Designing a nanobody against an Alistipes dehydratase domain protein

The target is a polyketide synthase dehydratase domain-containing protein from Alistipes, possibly just one domain of it: MLRNELYTLEQLGGGPAEGAARCFRVRLNAAHPLFAGHFPGQPVLPGVCTLDMVREALSEAVGRPCRFTAVRDCKFTAPVDPRLTQQLEISLRADAGRIDATVTDRERTVLKLKASYTDLHV

The starting nanobody, numbered sequentially rather than by an antibody scheme: EVQVVESGGGLVQPGGSLRLSCAASGFPSGDIINEMGWYRQAPGNQHERVAIIYLGGNTHYPDSVKGRFTISRDNAKNTGYLQMNSLKSEDTAVYYCAAASFRGYGEYYWGQGTQVTVSS

Folding the sequences together gives this model.
């Protein structure tokens, strides 16, 4: 729902090797109406949008739609201003219904997430 | 339906303190607030985010209120608080609370606002 309107997601290189981190690039649409609703002059990416980006990346890594079921640890360590940050990177490791993910703006950490998930198997 | 209701606004003298409350309700069972924030707007000024608290407890403040304002949350009650100390006349504004749930789809829910007036 947010994907391809608020942001685009692209898987970067990185092996599908078990245990290896999977890496993704996010491009933000700074013109998205959500930012106007978070006040002119003080735009910020909502933390729930960053979580949606991680969930979409997880779904691509798993190959099926995924949903978070529990949070073990979730730390938003820096706000994201779309006027200053046009791209984010996601690095995640997922195994057996558990995900560890880090979202960064260049070298600055934005989110560290440890969560449980389920996939929607057909 | 999700609802967000602010309370605790009022008239206070410069140097005084005030505590705002933000009660969120109507989230499905098993959901939790991911983030809750306070925004303000004074006449003739742009909106300003003055505090935000995330799941996990991290907080952020602009320089204009840092050291004077403290945001906190009570997850059991789905309620957030803004403690405002050392208030100045420039803090006079309508204060809005906003919240988003962890299982939400990127949507913020906003209250209708509560007036804070700092005047001698």
């Amino acid at each position: 729902m947010l994907r391809n309107e608020l942001y685009t997601l692209e898987q970067l290189g990185g092996g599908p090797a078990e245990g290896a981190a999977r890496c993704f690039r996010v491009r933000l649409n700074a013109a998205h109406p959500l930012f106007a609703g978070h006040f002119p002059g003080q735009p910020v990416l909502p933390g729930v949008c960053t979580l949606d980006m991680v969930r979409e990346a997880l779904s691509e890594a798993v190959g099926r739609p995924c949903r978070f079921t529990a949070v073990r640890d979730c730390k938003f360590t820096a706000p994201v201003d779309p006027r200053l940050t046009q791209q984010l990177e996601i690095s995640l490791r997922a195994d057996a219904g558990r995900i560890d993910a880090t979202v960064t703006d260049r070298e600055r950490t934005v989110l560290k997430l440890k969560a449980s998930y389920t996939d929607l198997h057909v | 339906e999700v609802q967000v209701v602010e309370s605790g606004g009022g008239l206070v003298q410069p140097g005084g303190s005030l505590r705002l409350s933000c009660a969120a309700s109507g989230f499905p069972s098993g959901d939790i607030i991911n983030e809750m924030g306070w925004y303000r707007q004074a006449p003739g000024n742009q909106h300003e985010r003055v505090a935000i608290i995330y799941l996990g407890g991290n907080t952020h403040y602009p320089d204009s209120v840092k050291g004077r304002f403290t945001i906190s949350r009570d997850n059991a009650k789905n309620t957030g608080y803004l403690q405002m100390n050392s208030l100045k006349s420039e803090d006079t504004a309508v204060y809005y609370c906003a919240a988003a749930s962890f299982r939400g789809y990127g949507e913020y829910y906003w209250g209708q606002g509560t007036q804070v007036t700092v005047s001698s």

All structures and binding effects here are predictions drawn from computer-built interfaces, not measurements.

Round 1. Problem: The binder's Glu35, in CDR1, touches target Pro46 and hydrogen-bonds to the backbone of Gly47 and Val48. Gly56 in CDR2 grazes target Cys74, and Phe102 in CDR3 rests on target Leu51, Phe68 and Val71. What does Glu35Ala + Gly56Ala + Phe102Ile do? Solution: The modelled interaction gets weaker, with no reliable binding pose. Alanine cannot make glutamate's side-chain hydrogen bonds, which may be part of the cost.

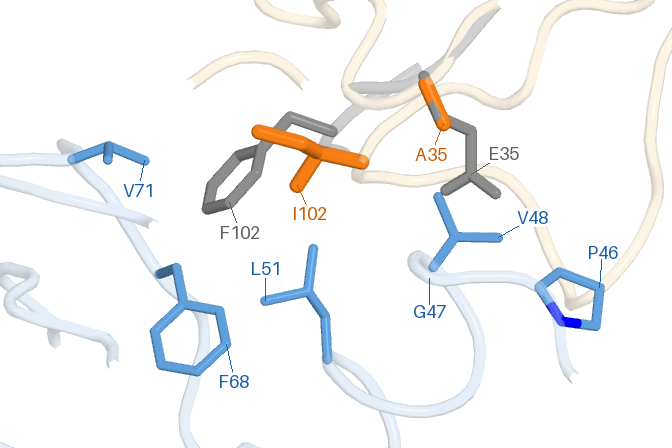
Glu35Ala and Phe102Ile overlaid on the earlier pose, with old side chains gray, new ones orange, and target Pro46, Gly47, Val48, Leu51, Phe68 and Val71 blue. In every panel, a dashed line is a polar contact in that particular model; only those that persist from model to model count as bonds in the text.

Round 2. Problem: In CDR2, Leu55 contacts target Cys74 and Asn58 contacts target Phe76. How does Leu55Pro + Asn58Thr fare? Solution: The pair is predicted to be damaging, so the starting sequence remains the working design. Proline and threonine both restrict the backbone and could alter the loop, but the pose is too uncertain to tell.

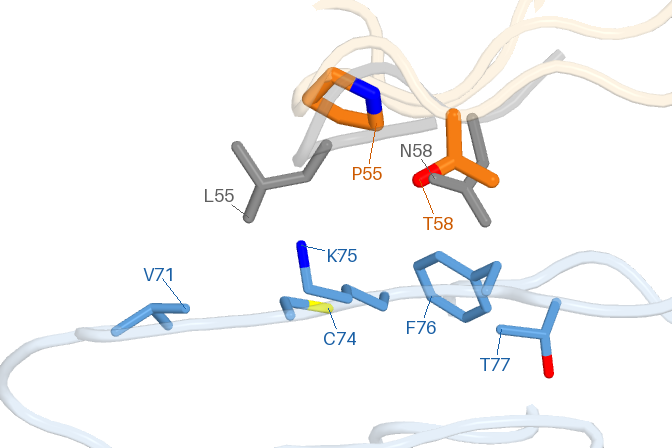
Leu55Pro and Asn58Thr near target Val71, Cys74 and Phe76.

Round 3. Problem: Asn34 in CDR1 meets target Val48 and Phe76, Glu35 bonds to the target backbone, and Tyr54 in CDR2 leans on Phe76. What comes of Asn34Val + Glu35Ser + Tyr54Trp? Solution: These mutations are predicted to destabilize the complex. The new contacts are unclear, though serine may be too short to reach glutamate's partners.

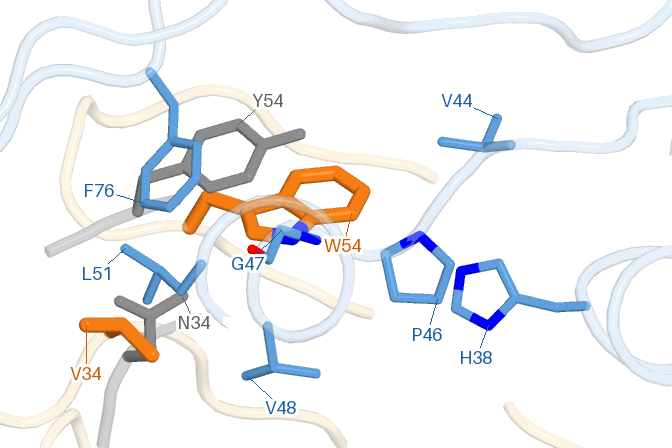
Tyr54Trp and Asn34Val with target Gly47, Val48 and Phe76.

Round 4. Problem: Asn34 lies against target Val48 and Phe76, His60 in CDR2 touches target Pro79, and Tyr105 in CDR3 brushes target Leu2. Does Asn34Tyr + His60Leu + Tyr105Trp help? Solution: No, the modelled interaction weakens, and the binder cannot be placed with confidence. The larger rings may be hard to accommodate, but no single mutation can be blamed.

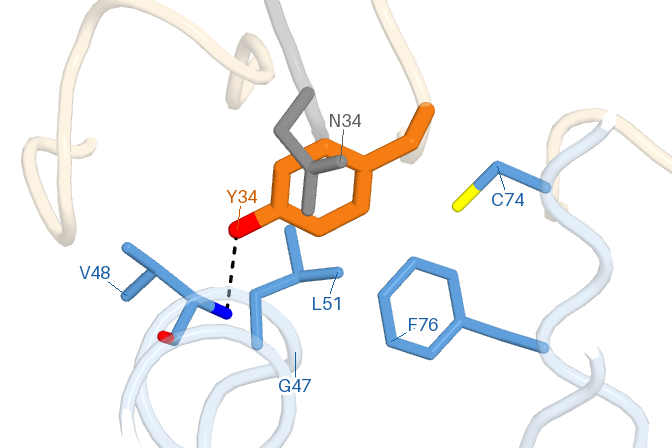
Asn34Tyr beside target Val48, Leu51 and Phe76.

Round 5. Problem: Ile33 in CDR1 has no lasting target contact, while Tyr54 sits on target Phe76. What is the effect of Ile33Leu + Tyr54Phe? Solution: Even this conservative pair is predicted to be damaging. Tyrosine's hydroxyl or isoleucine's shape may matter, but there is no dependable pose to decide between them.

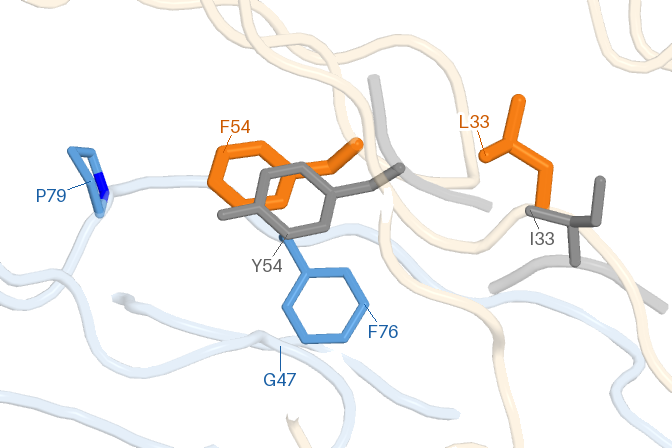
Tyr54Phe and Ile33Leu with target Gly47, Phe76 and Pro79.

Round 6. Problem: Tyr54 and Leu55 cover target Phe76 and Cys74, and Gly106 in CDR3 skims target Leu2, Leu34, Val48 and Cys49. What happens with Tyr54Ser + Leu55His + Gly106Arg? Solution: Predicted binding gets weaker, and no clear arrangement emerges. Serine gives up an aromatic surface, and arginine may not fit where glycine does.

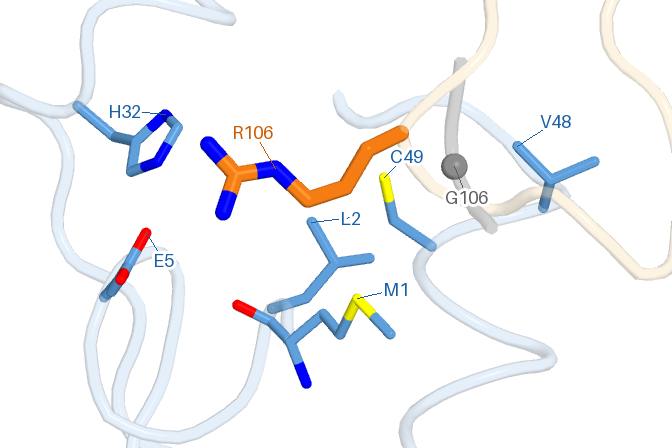
Gly106Arg overlaid on the earlier pose, near target Leu2, Val48 and Cys49.

Round 7. Problem: Tyr54 touches target Phe76, Leu55 touches target Cys74, and Ser101 in CDR3 just reaches target Val48. How about Tyr54Ile + Leu55Asp + Ser101Thr? Solution: The trio is predicted to destabilize the complex. Its contacts are unresolved, but bringing a charged aspartate to a nonpolar patch is a plausible penalty.

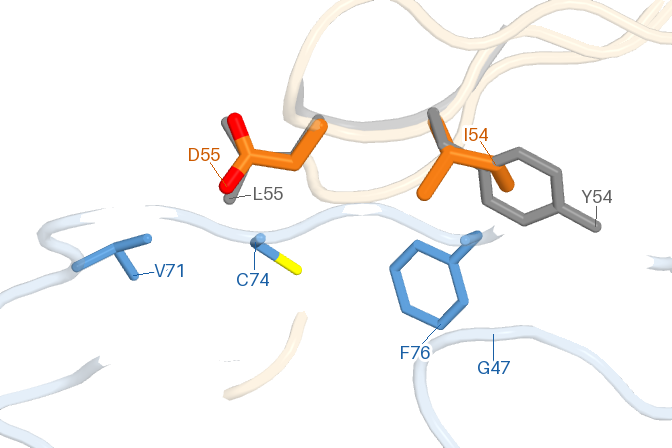
Tyr54Ile and Leu55Asp overlaid on the earlier pose, by target Val71, Cys74 and Phe76.

Round 8. Problem: Tyr54 rests on target Phe76, and Tyr105 lightly touches target Leu2. Where does Tyr54Gln + Tyr105Asp lead? Solution: It leads to a weaker modelled interaction and a doubtful pose. Two smaller, polar side chains probably offer less to these hydrophobic partners.

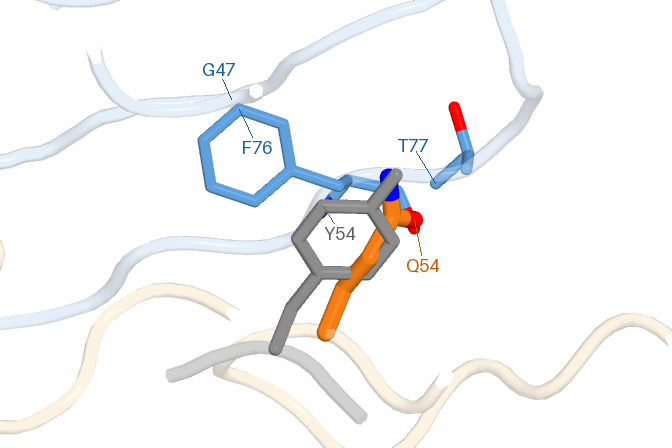
Tyr54Gln next to target Gly47, Phe76 and Thr77.

Round 9. Problem: Gly56 grazes target Cys74, Phe102 meets target Leu51, Phe68 and Val71, and Tyr108 in CDR3 lies on target His38 and Pro46. What does Gly56Arg + Phe102Met + Tyr108Arg bring? Solution: The set is predicted to be damaging, with no trustworthy geometry. Flexible chains may be poor substitutes for the two flat rings.

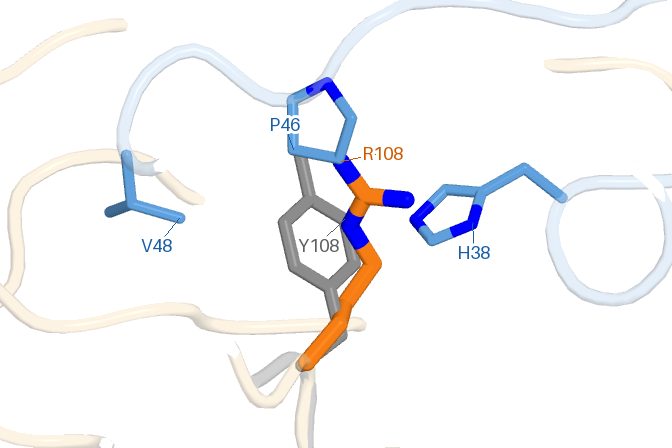
Tyr108Arg overlaid on the earlier pose, with target His38, Pro46 and Val48.

Round 10. Problem: With Asn34 against target Val48 and Phe76, and His60 against target Pro79, how does Asn34Met + His60Asp perform? Solution: The computed interaction gets weaker, and the binder's placement is uncertain. Aspartate may suit the neighborhood of proline's nonpolar ring less well than histidine does.

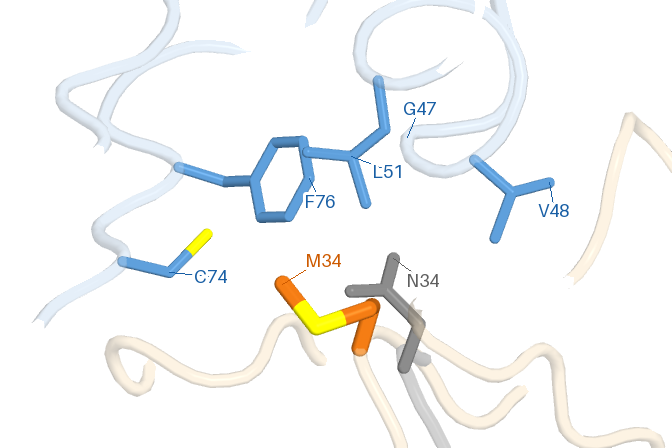
Asn34Met among target Val48, Leu51 and Phe76.

Round 11. Problem: Asn34 contacts target Val48 and Phe76, while Tyr105 only brushes target Leu2. What about Asn34Met + Tyr105Leu? Solution: This pair is also predicted to destabilize the complex, again without a clear pose. Methionine at 34 is a suspect because it recurs, but it is never tested alone. The working design is still the starting sequence.

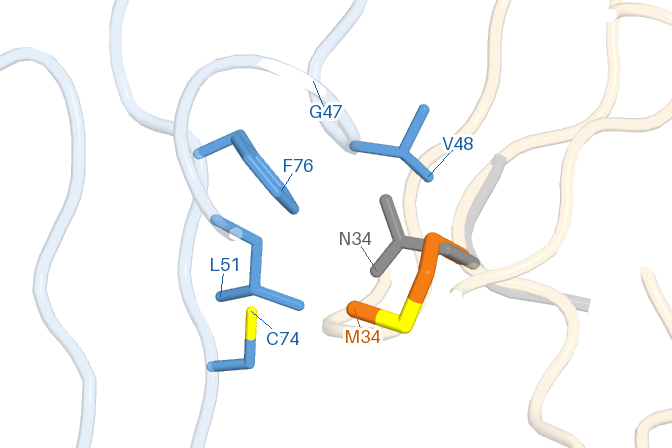
Asn34Met with target Gly47, Val48, Cys74 and Phe76.

Round 12. Problem: Leu55 touches target Cys74, Asn58 touches target Phe76, and Gly57 has no consistent partner. What does Leu55Pro + Gly57Asp + Asn58Thr do to binding? Solution: The modelled interaction gets far stronger, and this becomes the working design. Pro55 nestles against target Leu51 and Phe76, while Thr58 contacts Phe76 and hydrogen-bonds to its backbone. Binder His60 trades target Pro79 for a bond to that same backbone. Tyr54 gains target Gly47, Tyr105 settles onto target Leu2, and Asn34 loses both its contacts. Only Gly57Asp separates this variant from round 2, so it makes the difference in this background. Yet Asp57 has no steady hold on the target, so its contacts do not explain why. It may favor a loop shape that lets its neighbors engage.

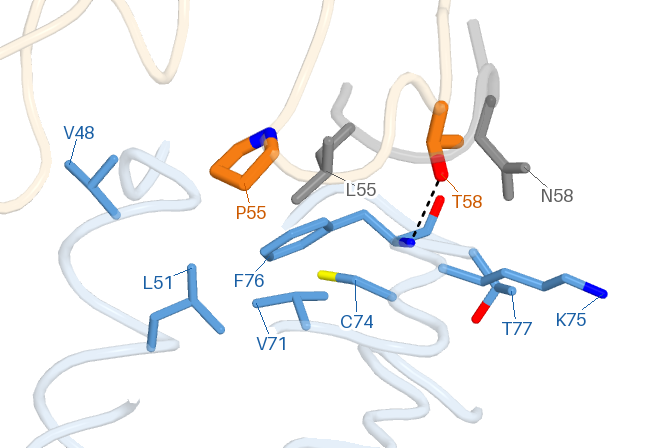
Leu55Pro and Asn58Thr with target Leu51, Cys74 and Phe76.

Round 13. Problem: Tyr54 now contacts target Gly47 and Phe76, Pro55 target Leu51 and Phe76, and Tyr108 target His38 and Pro46. What follows from Tyr54Val + Pro55Leu + Tyr108Gly? Solution: The combination is predicted to be severely damaging. The binder adopts a different pose, with Val54 on target His38 and Pro46, Leu55 on target Phe39, and a backbone-to-backbone hydrogen bond from Gly108 to target Cys74. Removing three packing residues together probably unseats the earlier arrangement.

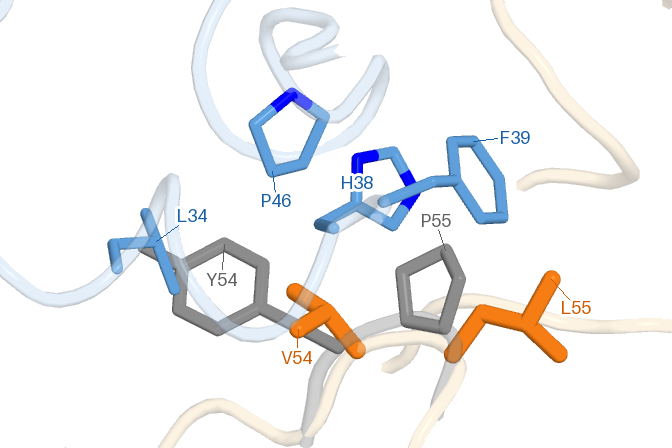
Tyr54Val and Pro55Leu near target His38, Phe39 and Pro46, with the old binder overlaid on the new pose.

Round 14. Problem: Glu35 bonds to the backbone of target Gly47 and Val48, and Pro55 sits on target Leu51 and Phe76. How does Glu35Trp + Pro55Met compare? Solution: Modelled binding is much weaker, and no convincing pose remains. Bulky tryptophan cannot accept hydrogen bonds as a carboxylate does, and methionine may loosen a loop that proline holds.

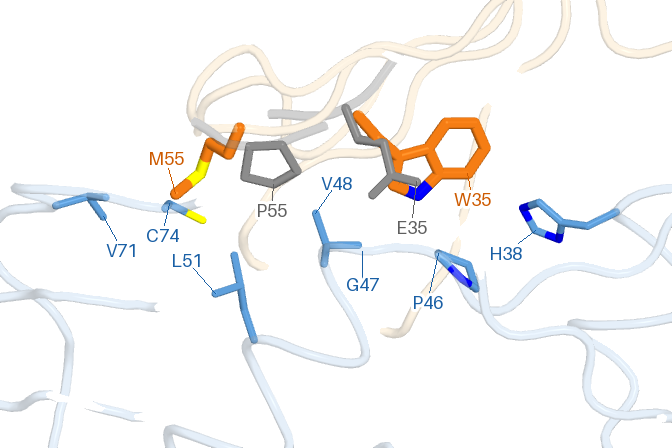
Glu35Trp and Pro55Met overlaid on the earlier pose, with target Pro46, Gly47, Val48 and Leu51.

Round 15. Problem: Thr58 bonds to the backbone of target Phe76, Phe102 contacts target Val48, Leu51, Asp52 and Phe68, and Tyr105 touches target Leu2. What results from Thr58Ile + Phe102Tyr + Tyr105Val? Solution: They are predicted to destabilize the complex greatly, and the round 12 design stays. The contacts cannot be read reliably, but isoleucine lacks threonine's hydrogen-bonding hydroxyl, and an extra hydroxyl at 102 may crowd that site.

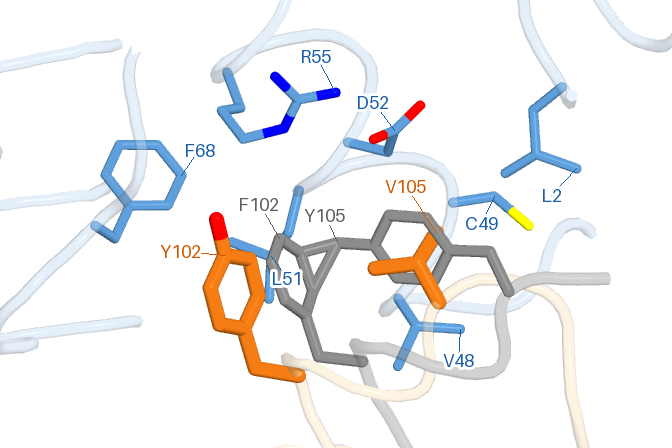
Phe102Tyr and Tyr105Val beside target Leu2, Leu51, Asp52 and Phe68.

Round 16. Problem: Ile32 in CDR1 makes no persistent target contact, and Tyr105 rests on target Leu2. How does Ile32Asp + Tyr105Arg fare? Solution: The pair is predicted to be highly advantageous, and both mutations join the working design. Arg105 lies against target Met1 and Leu2, while Asp32 still has no regular partner. Binder Ile33 gains packing with target Val71, as does Glu35 with target Val48. Arginine's long stem may suit the target's nonpolar first residues while its charge stays in water, and Asp32 may reposition CDR1. Neither mutation can take sole credit.

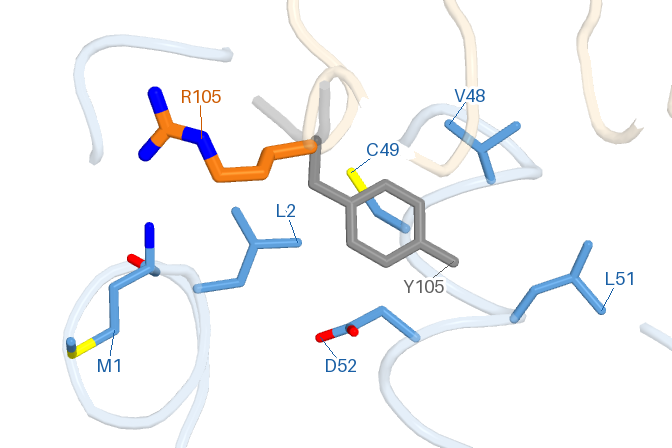
Tyr105Arg with target Met1, Leu2, Val48 and Asp52.

Round 17. Problem: Ile33 touches target Val71, Tyr54 target Gly47 and Phe76, and Phe102 target Leu51, Asp52, Arg55 and Phe68. What is the effect of Ile33Leu + Tyr54Phe + Phe102Val? Solution: The modelled interaction weakens sharply. Leu33 and Phe54 keep the old contacts, and Phe54 adds target Pro79, but Val102 merely grazes target Val48. Binder His60 shifts from target Ala78 to Pro79, and Glu35 and Arg105 lose packing with target Val48 and Leu2, respectively. The missing ring at 102 is the likeliest cause, although the other two mutations are also unfavorable together in round 5.

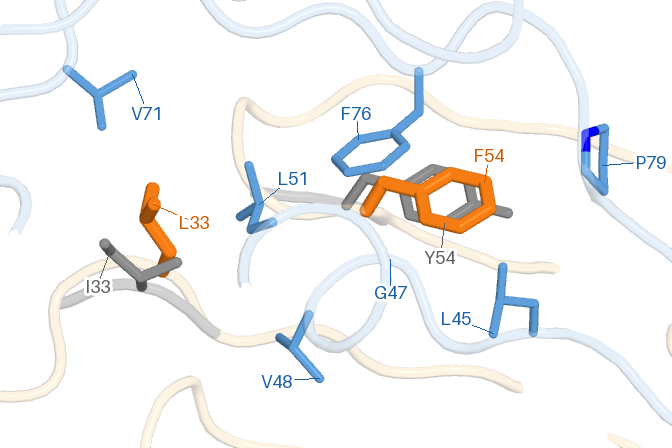
Tyr54Phe and Ile33Leu near target Gly47, Val71, Phe76 and Pro79.

The best design comes from round 16, carries Ile32Asp + Leu55Pro + Gly57Asp + Asn58Thr + Tyr105Arg, and is predicted to bind far better than the start, with a confidently modelled interface: EVQVVESGGGLVQPGGSLRLSCAASGFPSGDDINEMGWYRQAPGNQHERVAIIYPGDTTHYPDSVKGRFTISRDNAKNTGYLQMNSLKSEDTAVYYCAAASFRGRGEYYWGQGTQVTVSS

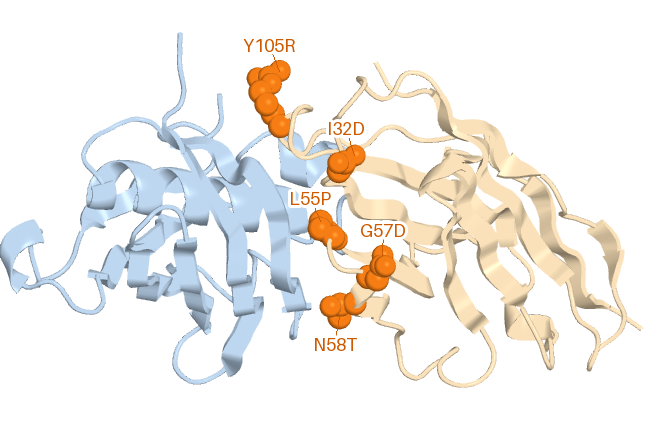
The final complex, with the target pale blue, the binder pale orange and the side chains that differ from the start as orange spheres.

What does this target want? The predictions favor nonpolar packing combined with hydrogen bonds to its backbone. Around target Phe76, that means aromatic Tyr54 and compact Pro55 for packing, with polar Thr58 and His60 for bonding. At target Gly47 and Val48, it means a long hydrogen-bond acceptor, Glu35, while nearby Ile33 covers target Val71.

Elsewhere, the favored binder places the Phe102 ring against target Leu51 and Phe68, and the long Arg105 against target Met1 and Leu2. Aromatic Tyr108 and framework Tyr39 and Trp110 gather around target His38, and framework His47 and Arg49 meet target Phe39 and Val44.

The predictions disfavor variants that replace Glu35, Tyr54, Phe102 or Tyr108, though these changes always come with others. They also favor Pro55 and Thr58 only with Asp57 alongside, so a loop is best judged as a unit, including residues that make no steady contact with the target.